# A nanobody against an archaeal DUF424 family protein

The target, a DUF424 family protein from Archaea: MYVKIHPSGEKEVVAICDEVLIGKKLTQGELELNISESFYKGDKKSVEEVKEIMLASKNLNLVGEETIALAINLKILDKENIIEVCGVEHAQLFSN

The starting nanobody (VHH): EVQLVESGGGLVQPGGSLRLSCAASGFLDPDSYLSWVRQAPGKGLEWVSYIDFFGTLINYADSVKGRFTISRDNSKNTLYLQMNSLRAEDTASYYCARGKVGSSDIDVWGQGTLVTVSS

Co-folded model of the target and the binder:
Amino acid sequence: MYVKIHPSGEKEVVAICDEVLIGKKLTQGELELNISESFYKGDKKSVEEVKEIMLASKNLNLVGEETIALAINLKILDKENIIEVCGVEHAQLFSN
Amino acid sequence: EVQLVESGGGLVQPGGSLRLSCAASGFLDPDSYLSWVRQAPGKGLEWVSYIDFFGTLINYADSVKGRFTISRDNSKNTLYLQMNSLRAEDTASYYCARGKVGSSDIDVWGQGTLVTVSS
Repeated sequence: MYVKIHPSGEKEVVAICDEVLIGKKLTQGELELNISESFYKGDKKSVEEVKEIMLASKNLNLVGEETIALAINLKILDKENIIEVCGVEHAQLFSN
Repeated sequence: EVQLVESGGGLVQPGGSLRLSCAASGFLDPDSYLSWVRQAPGKGLEWVSYIDFFGTLINYADSVKGRFTISRDNSKNTLYLQMNSLRAEDTASYYCARGKVGSSDIDVWGQGTLVTVSS
């Protein structure tokens, strides 16, 4: 999985994406999901490393079946907060 | 304080194009999204499009899908709407608006810019 950290003011958003999805631009109905290299193509991390990152992060941007399944298994993401575009799952998590 | 100022409206022929801009002043948090909302003369508000902070998720109303493109440049704190293949029914005041992910409320509105599509 790719992991990229995006600072924004005093907050940061951690982008996590399944490797095969990088660069895809998906359109279904009213929705467009842009899986840009500039936002998602960070460092490759192992599943164990990604688990630690997910649990330590307050703000997450997640794309892909493998990435979303991991967040569900860690109980940090509810299924009702997942959207799907052309069979690709996406979720954004923000905490105080 | 966040303020939004729209520009780029004007008179255009059917089939023509315009590019609207919305300059944001102040700080936008990464949980914010920006929208275009329009109001035709004598009508209610109609949502047009939204884009999240990083441009990952974009949404368009069916009435503009394929003709309008929303984008943003966070380095300039500016939202754009590229409007192509304009029709008379696109005549409206176009407003830039900010909301927060997880809330249905719009908490900041611009003053609007008028687009008139006529022969």

The binder's CDR2 and adjoining framework run along a target strand, making backbone hydrogen bonds to its Glu30, Glu32 and Asn34. CDR1 lies against target Ser8, Gly9 and Val13, and CDR3 reaches target Phe94. Numbering is sequential along each chain and follows no antibody scheme.

All structures and binding outcomes here are computed predictions, not measurements. Each step changes the binder and is compared with the running best, initially the starting design.

## CDR2 and CDR3

The first step is Asp31Ser + Phe54Asn + Gly55Leu + Leu57Ala. Asp31 rests on target Phe94, Phe54 on target His6, Val13 and Phe39, and Leu57 on target Ile83, while Gly55 grazes target Asn34. Computed binding falls sharply, and the binder can no longer be placed reliably. Stripping away two hydrophobic side chains is a plausible cause, though no change is isolated.

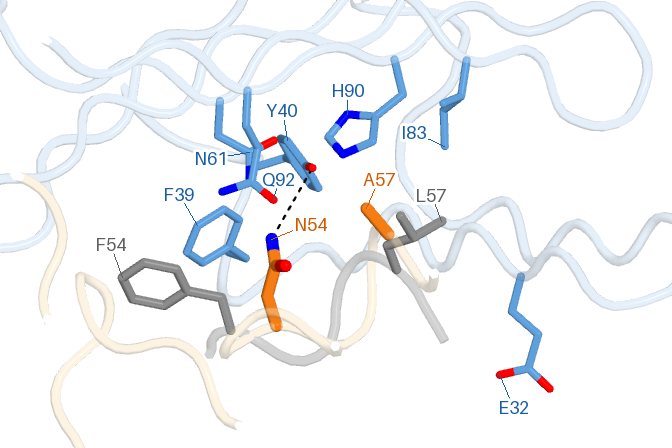
Phe54Asn and Leu57Ala near target Phe39, Tyr40 and Ile83, with old side chains gray, new ones orange and target residues blue. Each close-up shows one of several predicted models, with close polar atoms joined by dashes; only those that persist from model to model count as bonds in the text.

Val101Trp replaces a CDR3 valine that touches only target Phe94. The predicted gain is large, and this becomes the running best. The indole spans target Ile83, Gln92 and Phe94, probably burying surface that valine cannot reach. Binder Leu57 meanwhile shifts from target Ile83 to Leu31.

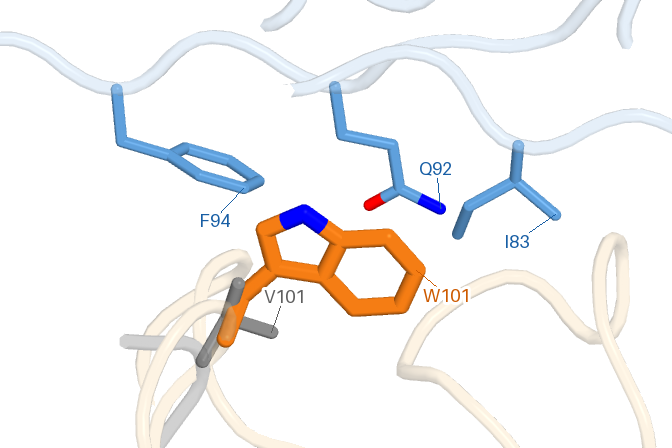
Val101Trp with target Ile83, Gln92 and Phe94.

Next comes Pro30Glu + Asp31Ala + Asn59Asp + Trp101Tyr. Pro30 sits on target Ser8 and Val13, Asp31 shares target Phe94 with Trp101, and Asn59 skims target Glu30 and Leu31. The variant scores far below the running best. Glu30 of the binder hydrogen-bonds to target Ser8, but Tyr101 misses target Ile83, and binder Asp29 loses a salt bridge to target Lys11. Either loss may contribute.

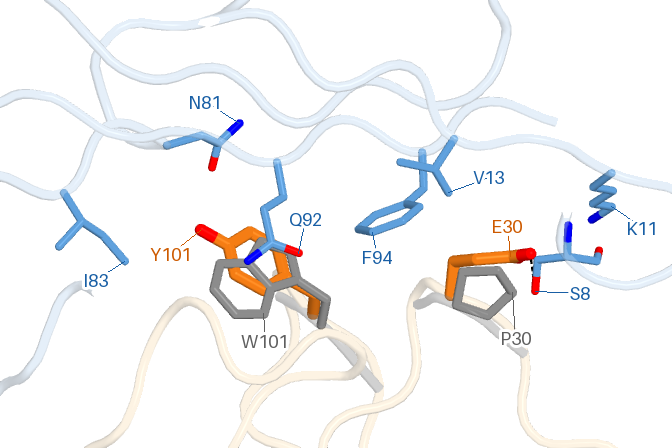
Pro30Glu and Trp101Tyr with target Ser8, Val13, Ile83 and Phe94.

## The CDR1 edge and the paired strand

Phe27Gln puts a polar amide where a ring leans on target Gly9. Predicted binding is essentially unchanged. Glutamine only brushes that glycine, suggesting the ring's contact is worth little.

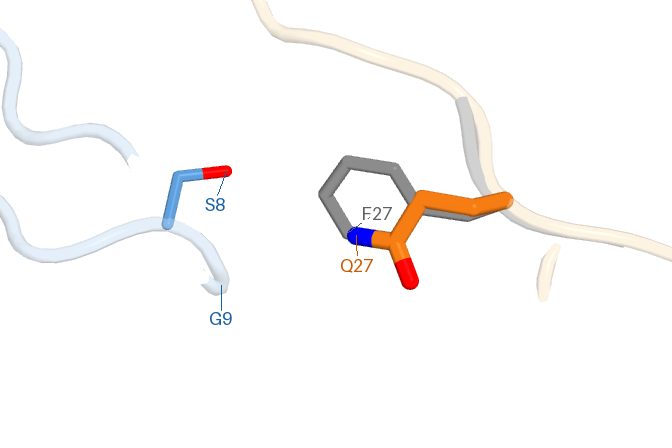
Phe27Gln beside target Ser8 and Gly9.

Phe27Trp enlarges the same ring over target Gly9. It scores level with the running best, so Phe27 stays. Tryptophan covers target Ser8 too, but these small residues probably offer little hydrophobic surface to bury.

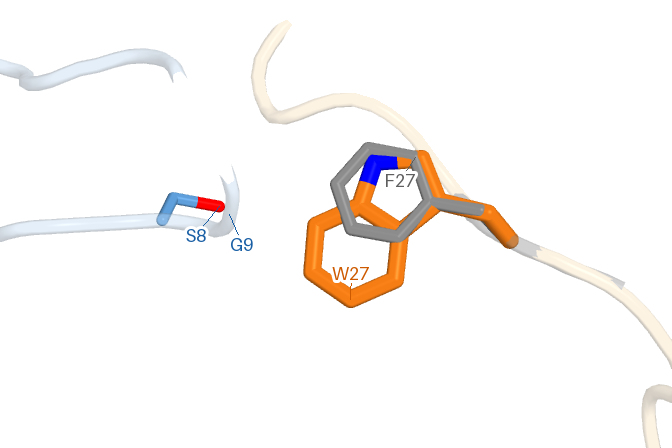
Phe27Trp beside target Ser8 and Gly9.

Phe54Met + Thr56Phe + Leu57Arg + Ile58Val reworks CDR2. Phe54 meets target His6, Val13 and Phe39, and Leu57 meets target Leu31. Thr56 and Ile58 pair with the target backbone at Asn34 and Glu32, and Thr56 also hydrogen-bonds to target Tyr40. The predicted loss is large, leaving no dependable binding geometry. Added bulk at 56 or charge at 57 could disturb the pairing, as could losing the ring at 54.

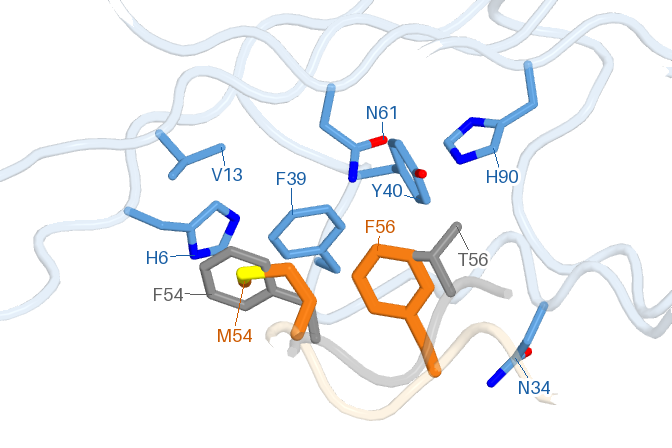
Thr56Phe and Phe54Met, overlaid on the earlier design's pose, with target Val13, Asn34, Phe39 and Tyr40.

Asp29Met replaces the binder's salt-bridge partner for target Lys11. Computed binding holds steady, and the change is not kept. Methionine lies against the lysine instead, so either the charge pair adds little or packing compensates.

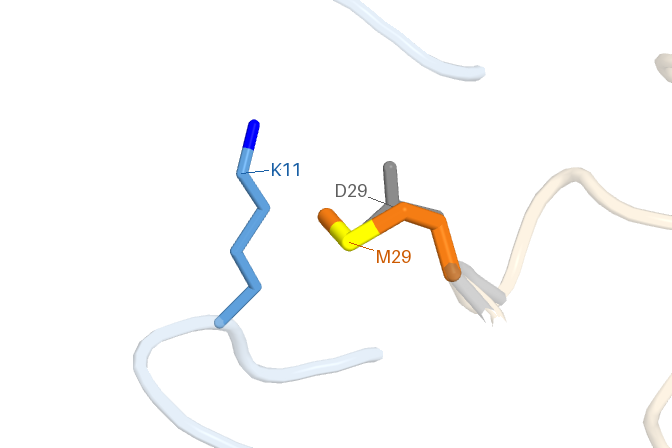
Asp29Met with target Lys11.

Asn59Trp alters a residue in only glancing contact with target Glu30 and Leu31. Predicted binding is stronger, and Trp59 joins Trp101 in the running best. The indole settles against both residues, while binder Leu57 regains target Ile83 and binder Asp62 contacts target Glu30. A broad ring over the paired backbones may shield their hydrogen bonds from water.

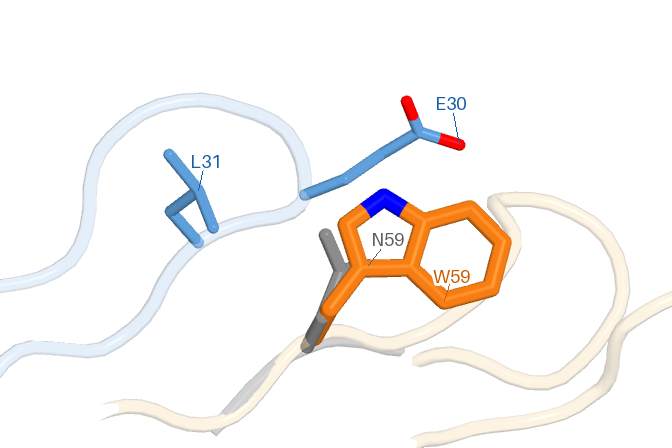
Asn59Trp with target Glu30 and Leu31.

Phe54Leu + Gly55Asp + Thr56Val + Ile58Leu changes the ring on target Val13 and Phe39, the glycine near target Asn34, and the residues paired with target Asn34 and Glu32. Computed binding goes down steeply. With no trustworthy placement of the binder, contacts cannot explain why; the lost ring and the new charge at 55 are both candidates.

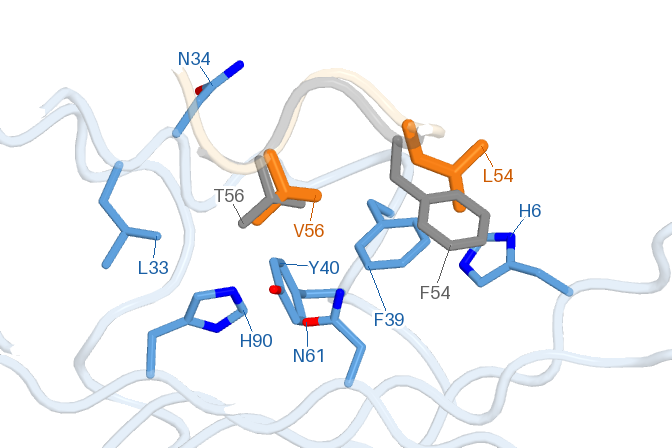
Thr56Val and Phe54Leu with target His6, Asn34, Phe39 and Tyr40.

## Around target Gln92, Phe94 and Ser8

Asp52Ser shortens a side chain that hydrogen-bonds to target Gln92. The result is a predicted loss. Serine hardly reaches the glutamine, which bonds to binder Tyr33 instead, and binder Leu57 leaves target Leu31 and Ile83. The aspartate may help hold CDR2 in position.

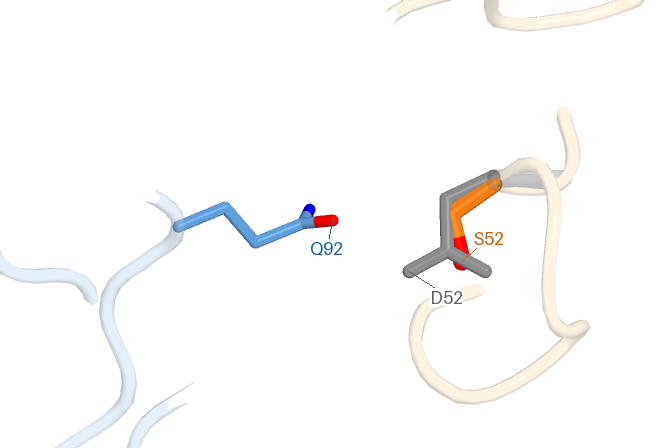
Asp52Ser with target Gln92.

In Phe53His + Thr56Ile + Trp59Asn + Trp101Val, Phe53 starts out grazing target Ser8 and Thr56 bonded to target Asn34 and Tyr40. Trp59 covers target Glu30 and Leu31, and Trp101 now adds a hydrogen bond to the target's Gln92 backbone to its packing. Predicted binding is much weaker. Ile56 keeps the strand pairing, but Val101 holds only target Phe94. Reverting both tryptophans is the likeliest cause, given their individual effects.

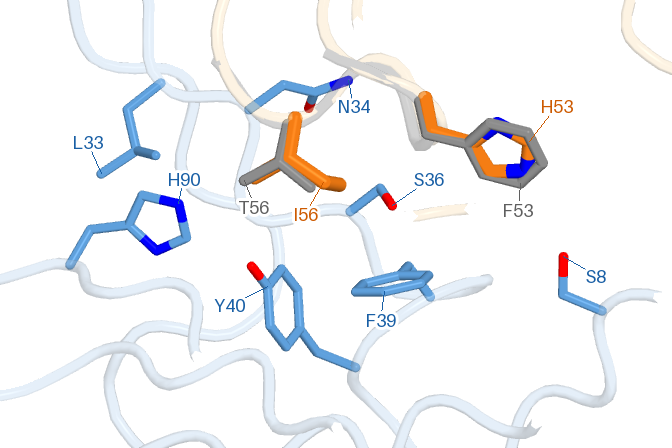
Thr56Ile and Phe53His with target Ser8, Asn34, Phe39 and Tyr40.

Phe27Asp swaps the ring on target Gly9 for a carboxylate. Computed binding scarcely moves, and the running best stands. Aspartate makes no lasting target contact, further evidence that this position contributes little.

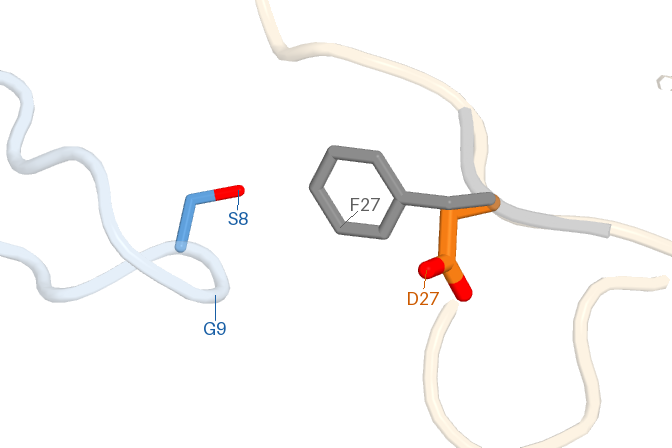
Phe27Asp with target Ser8 and Gly9.

Phe53Gly + Gly55Glu + Trp59Asn + Trp101Tyr changes two residues lightly touching target Ser8 and Asn34, plus the tryptophans over target Leu31 and Ile83. It scores below the running best. Gly53 loses contact, Glu55 gains none, and Tyr101 again retains target Gln92 and Phe94 without Ile83. The smaller side chains at 59 and 101 plausibly account for part of this.

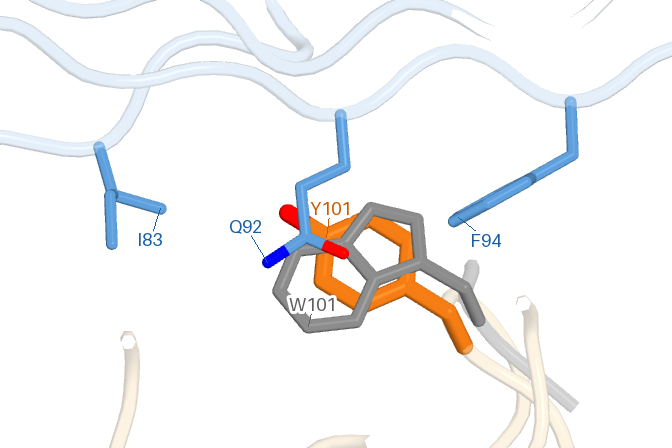
Trp101Tyr with target Ile83, Gln92 and Phe94.

Pro30Leu + Phe54Trp + Leu57Trp + Trp101Val enlarges residues lying on target Ser8, Val13, Phe39, Leu31 and Ile83, and shrinks the one across target Ile83, Gln92 and Phe94. A large predicted loss follows. Leu30 and Trp54 actually touch more of the target, and Trp57 keeps leucine's partners, but Val101 retreats to target Phe94. Extra contact elsewhere apparently cannot replace the indole, though the added bulk may carry its own cost.

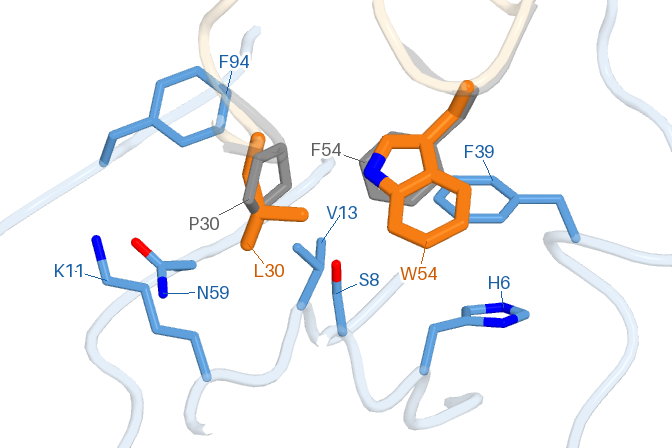
Pro30Leu and Phe54Trp with target His6, Ser8, Val13, Phe39 and Phe94.

Trp101Asn alone replaces the indole on target Ile83, Gln92 and Phe94. It scores far below the running best. Asparagine only skims the last two, and CDR1 loses contacts with target Ser8 and Gly9. A short amide seems unable to cover this largely hydrophobic patch.

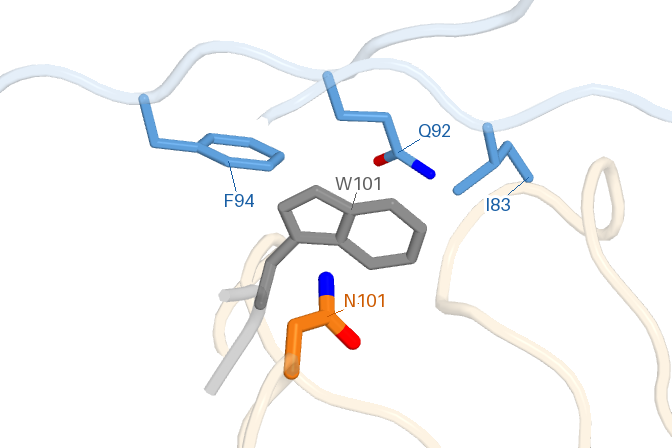
Trp101Asn with target Ile83, Gln92 and Phe94.

Trp101Ser puts a small hydroxyl side chain over the same patch. Computed binding goes down, though less than with asparagine. Serine keeps only a faint contact with target Phe94. Lost coverage fits both results, but the contacts at 101 do not explain serine's milder effect.

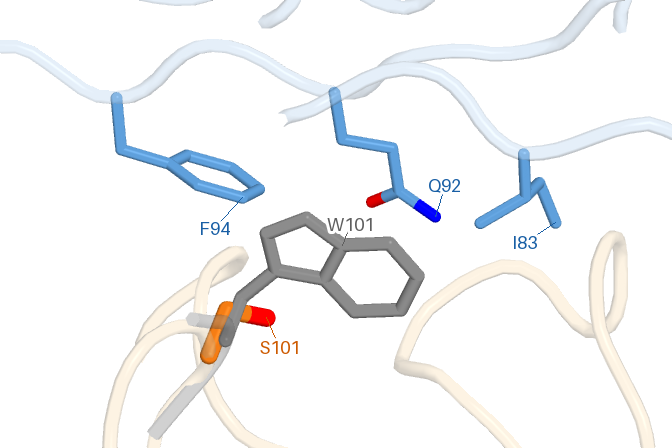
Trp101Ser with target Ile83, Gln92 and Phe94.

## The CDR2 turn and neighbouring CDR1

Leu57Lys introduces a charge where leucine lies against target Leu31 and Ile83. Predicted binding is far weaker. Lysine touches both, but binder Trp101 loses target Ile83. The likely costs are an amine among hydrocarbon side chains and disturbed packing of the tryptophan.

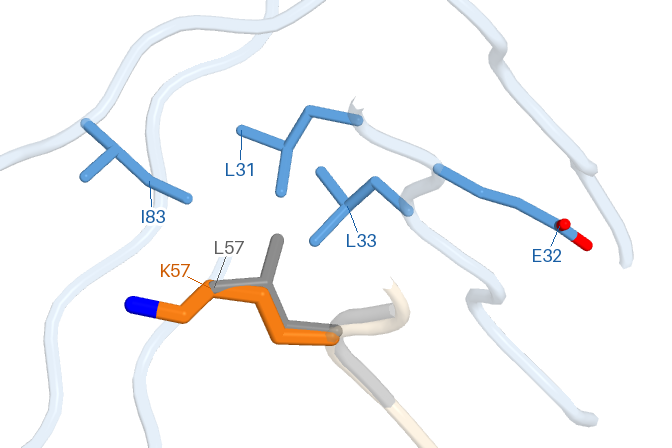
Leu57Lys with target Leu31, Glu32, Leu33 and Ile83.

Phe53His + Gly55Ala + Thr56Val + Lys100His changes the residues grazing target Ser8 and Asn34, the threonine bonded to target Asn34 and Tyr40, and a lysine with no stable target partner. Computed binding goes up, and all four changes are carried forward. Ala55 makes a backbone hydrogen bond to target Asn34. Val56 keeps the strand pairing and rests against target Phe39 and Tyr40, while neither histidine gains contact. This points toward 55 and 56 without isolating either, and Val56 and His53 each also occur in a losing combination.

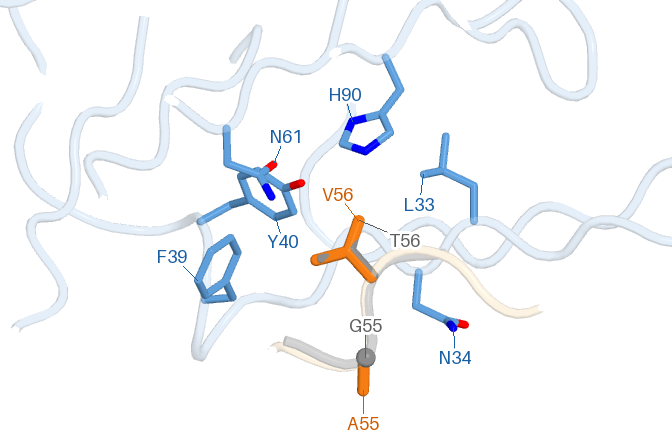
Thr56Val and Gly55Ala with target Asn34, Phe39 and Tyr40.

Pro30Gln replaces a proline now touching target Ser8, Lys11 and Val13. There is no clear predicted gain or loss, so proline stays. Glutamine hydrogen-bonds to the target's His6 backbone, but binder Phe27 and Phe54 give up contacts, perhaps offsetting it.

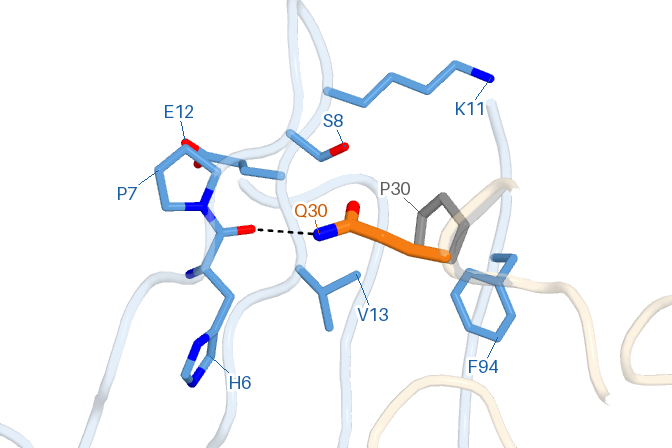
Pro30Gln with target His6, Ser8, Lys11 and Val13.

## The whole interface

The overall best design carries Phe53His + Gly55Ala + Thr56Val + Asn59Trp + Lys100His + Val101Trp. Its interface is confidently modelled, and its predicted binding is far stronger than the starting design's.

Its sequence: EVQLVESGGGLVQPGGSLRLSCAASGFLDPDSYLSWVRQAPGKGLEWVSYIDHFAVLIWYADSVKGRFTISRDNSKNTLYLQMNSLRAEDTASYYCARGHWGSSDIDVWGQGTLVTVSS

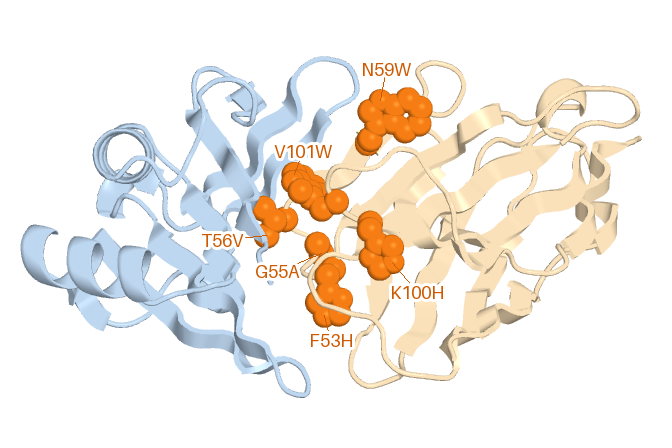
The final complex, with the target pale blue, the binder pale orange and side chains that differ from the start as orange spheres.

The predictions favor a binder that pairs its backbone at 56, 58 and 60 with target Asn34, Glu32 and Glu30, then covers the neighbouring hydrophobic surface. The clearest preference is tryptophan at 101, across target Ile83, Gln92 and Phe94, followed by tryptophan at 59 over target Glu30 and Leu31. They also favor hydrophobic leucine at 57 against target Leu31, and aspartate at 52 to hydrogen-bond with target Gln92.

Phenylalanine at 54, alanine at 55 and valine at 56 appear to suit the target's Asn34 and Phe39 region, though that evidence comes only from combined changes. Binder positions 27, 29 and 30 tolerate the single changes tried without a predicted gain. The predictions argue against small or polar side chains at 101, a positive charge at 57 and shortening Asp52, and they suggest caution with any CDR2 rewrite that replaces Phe54.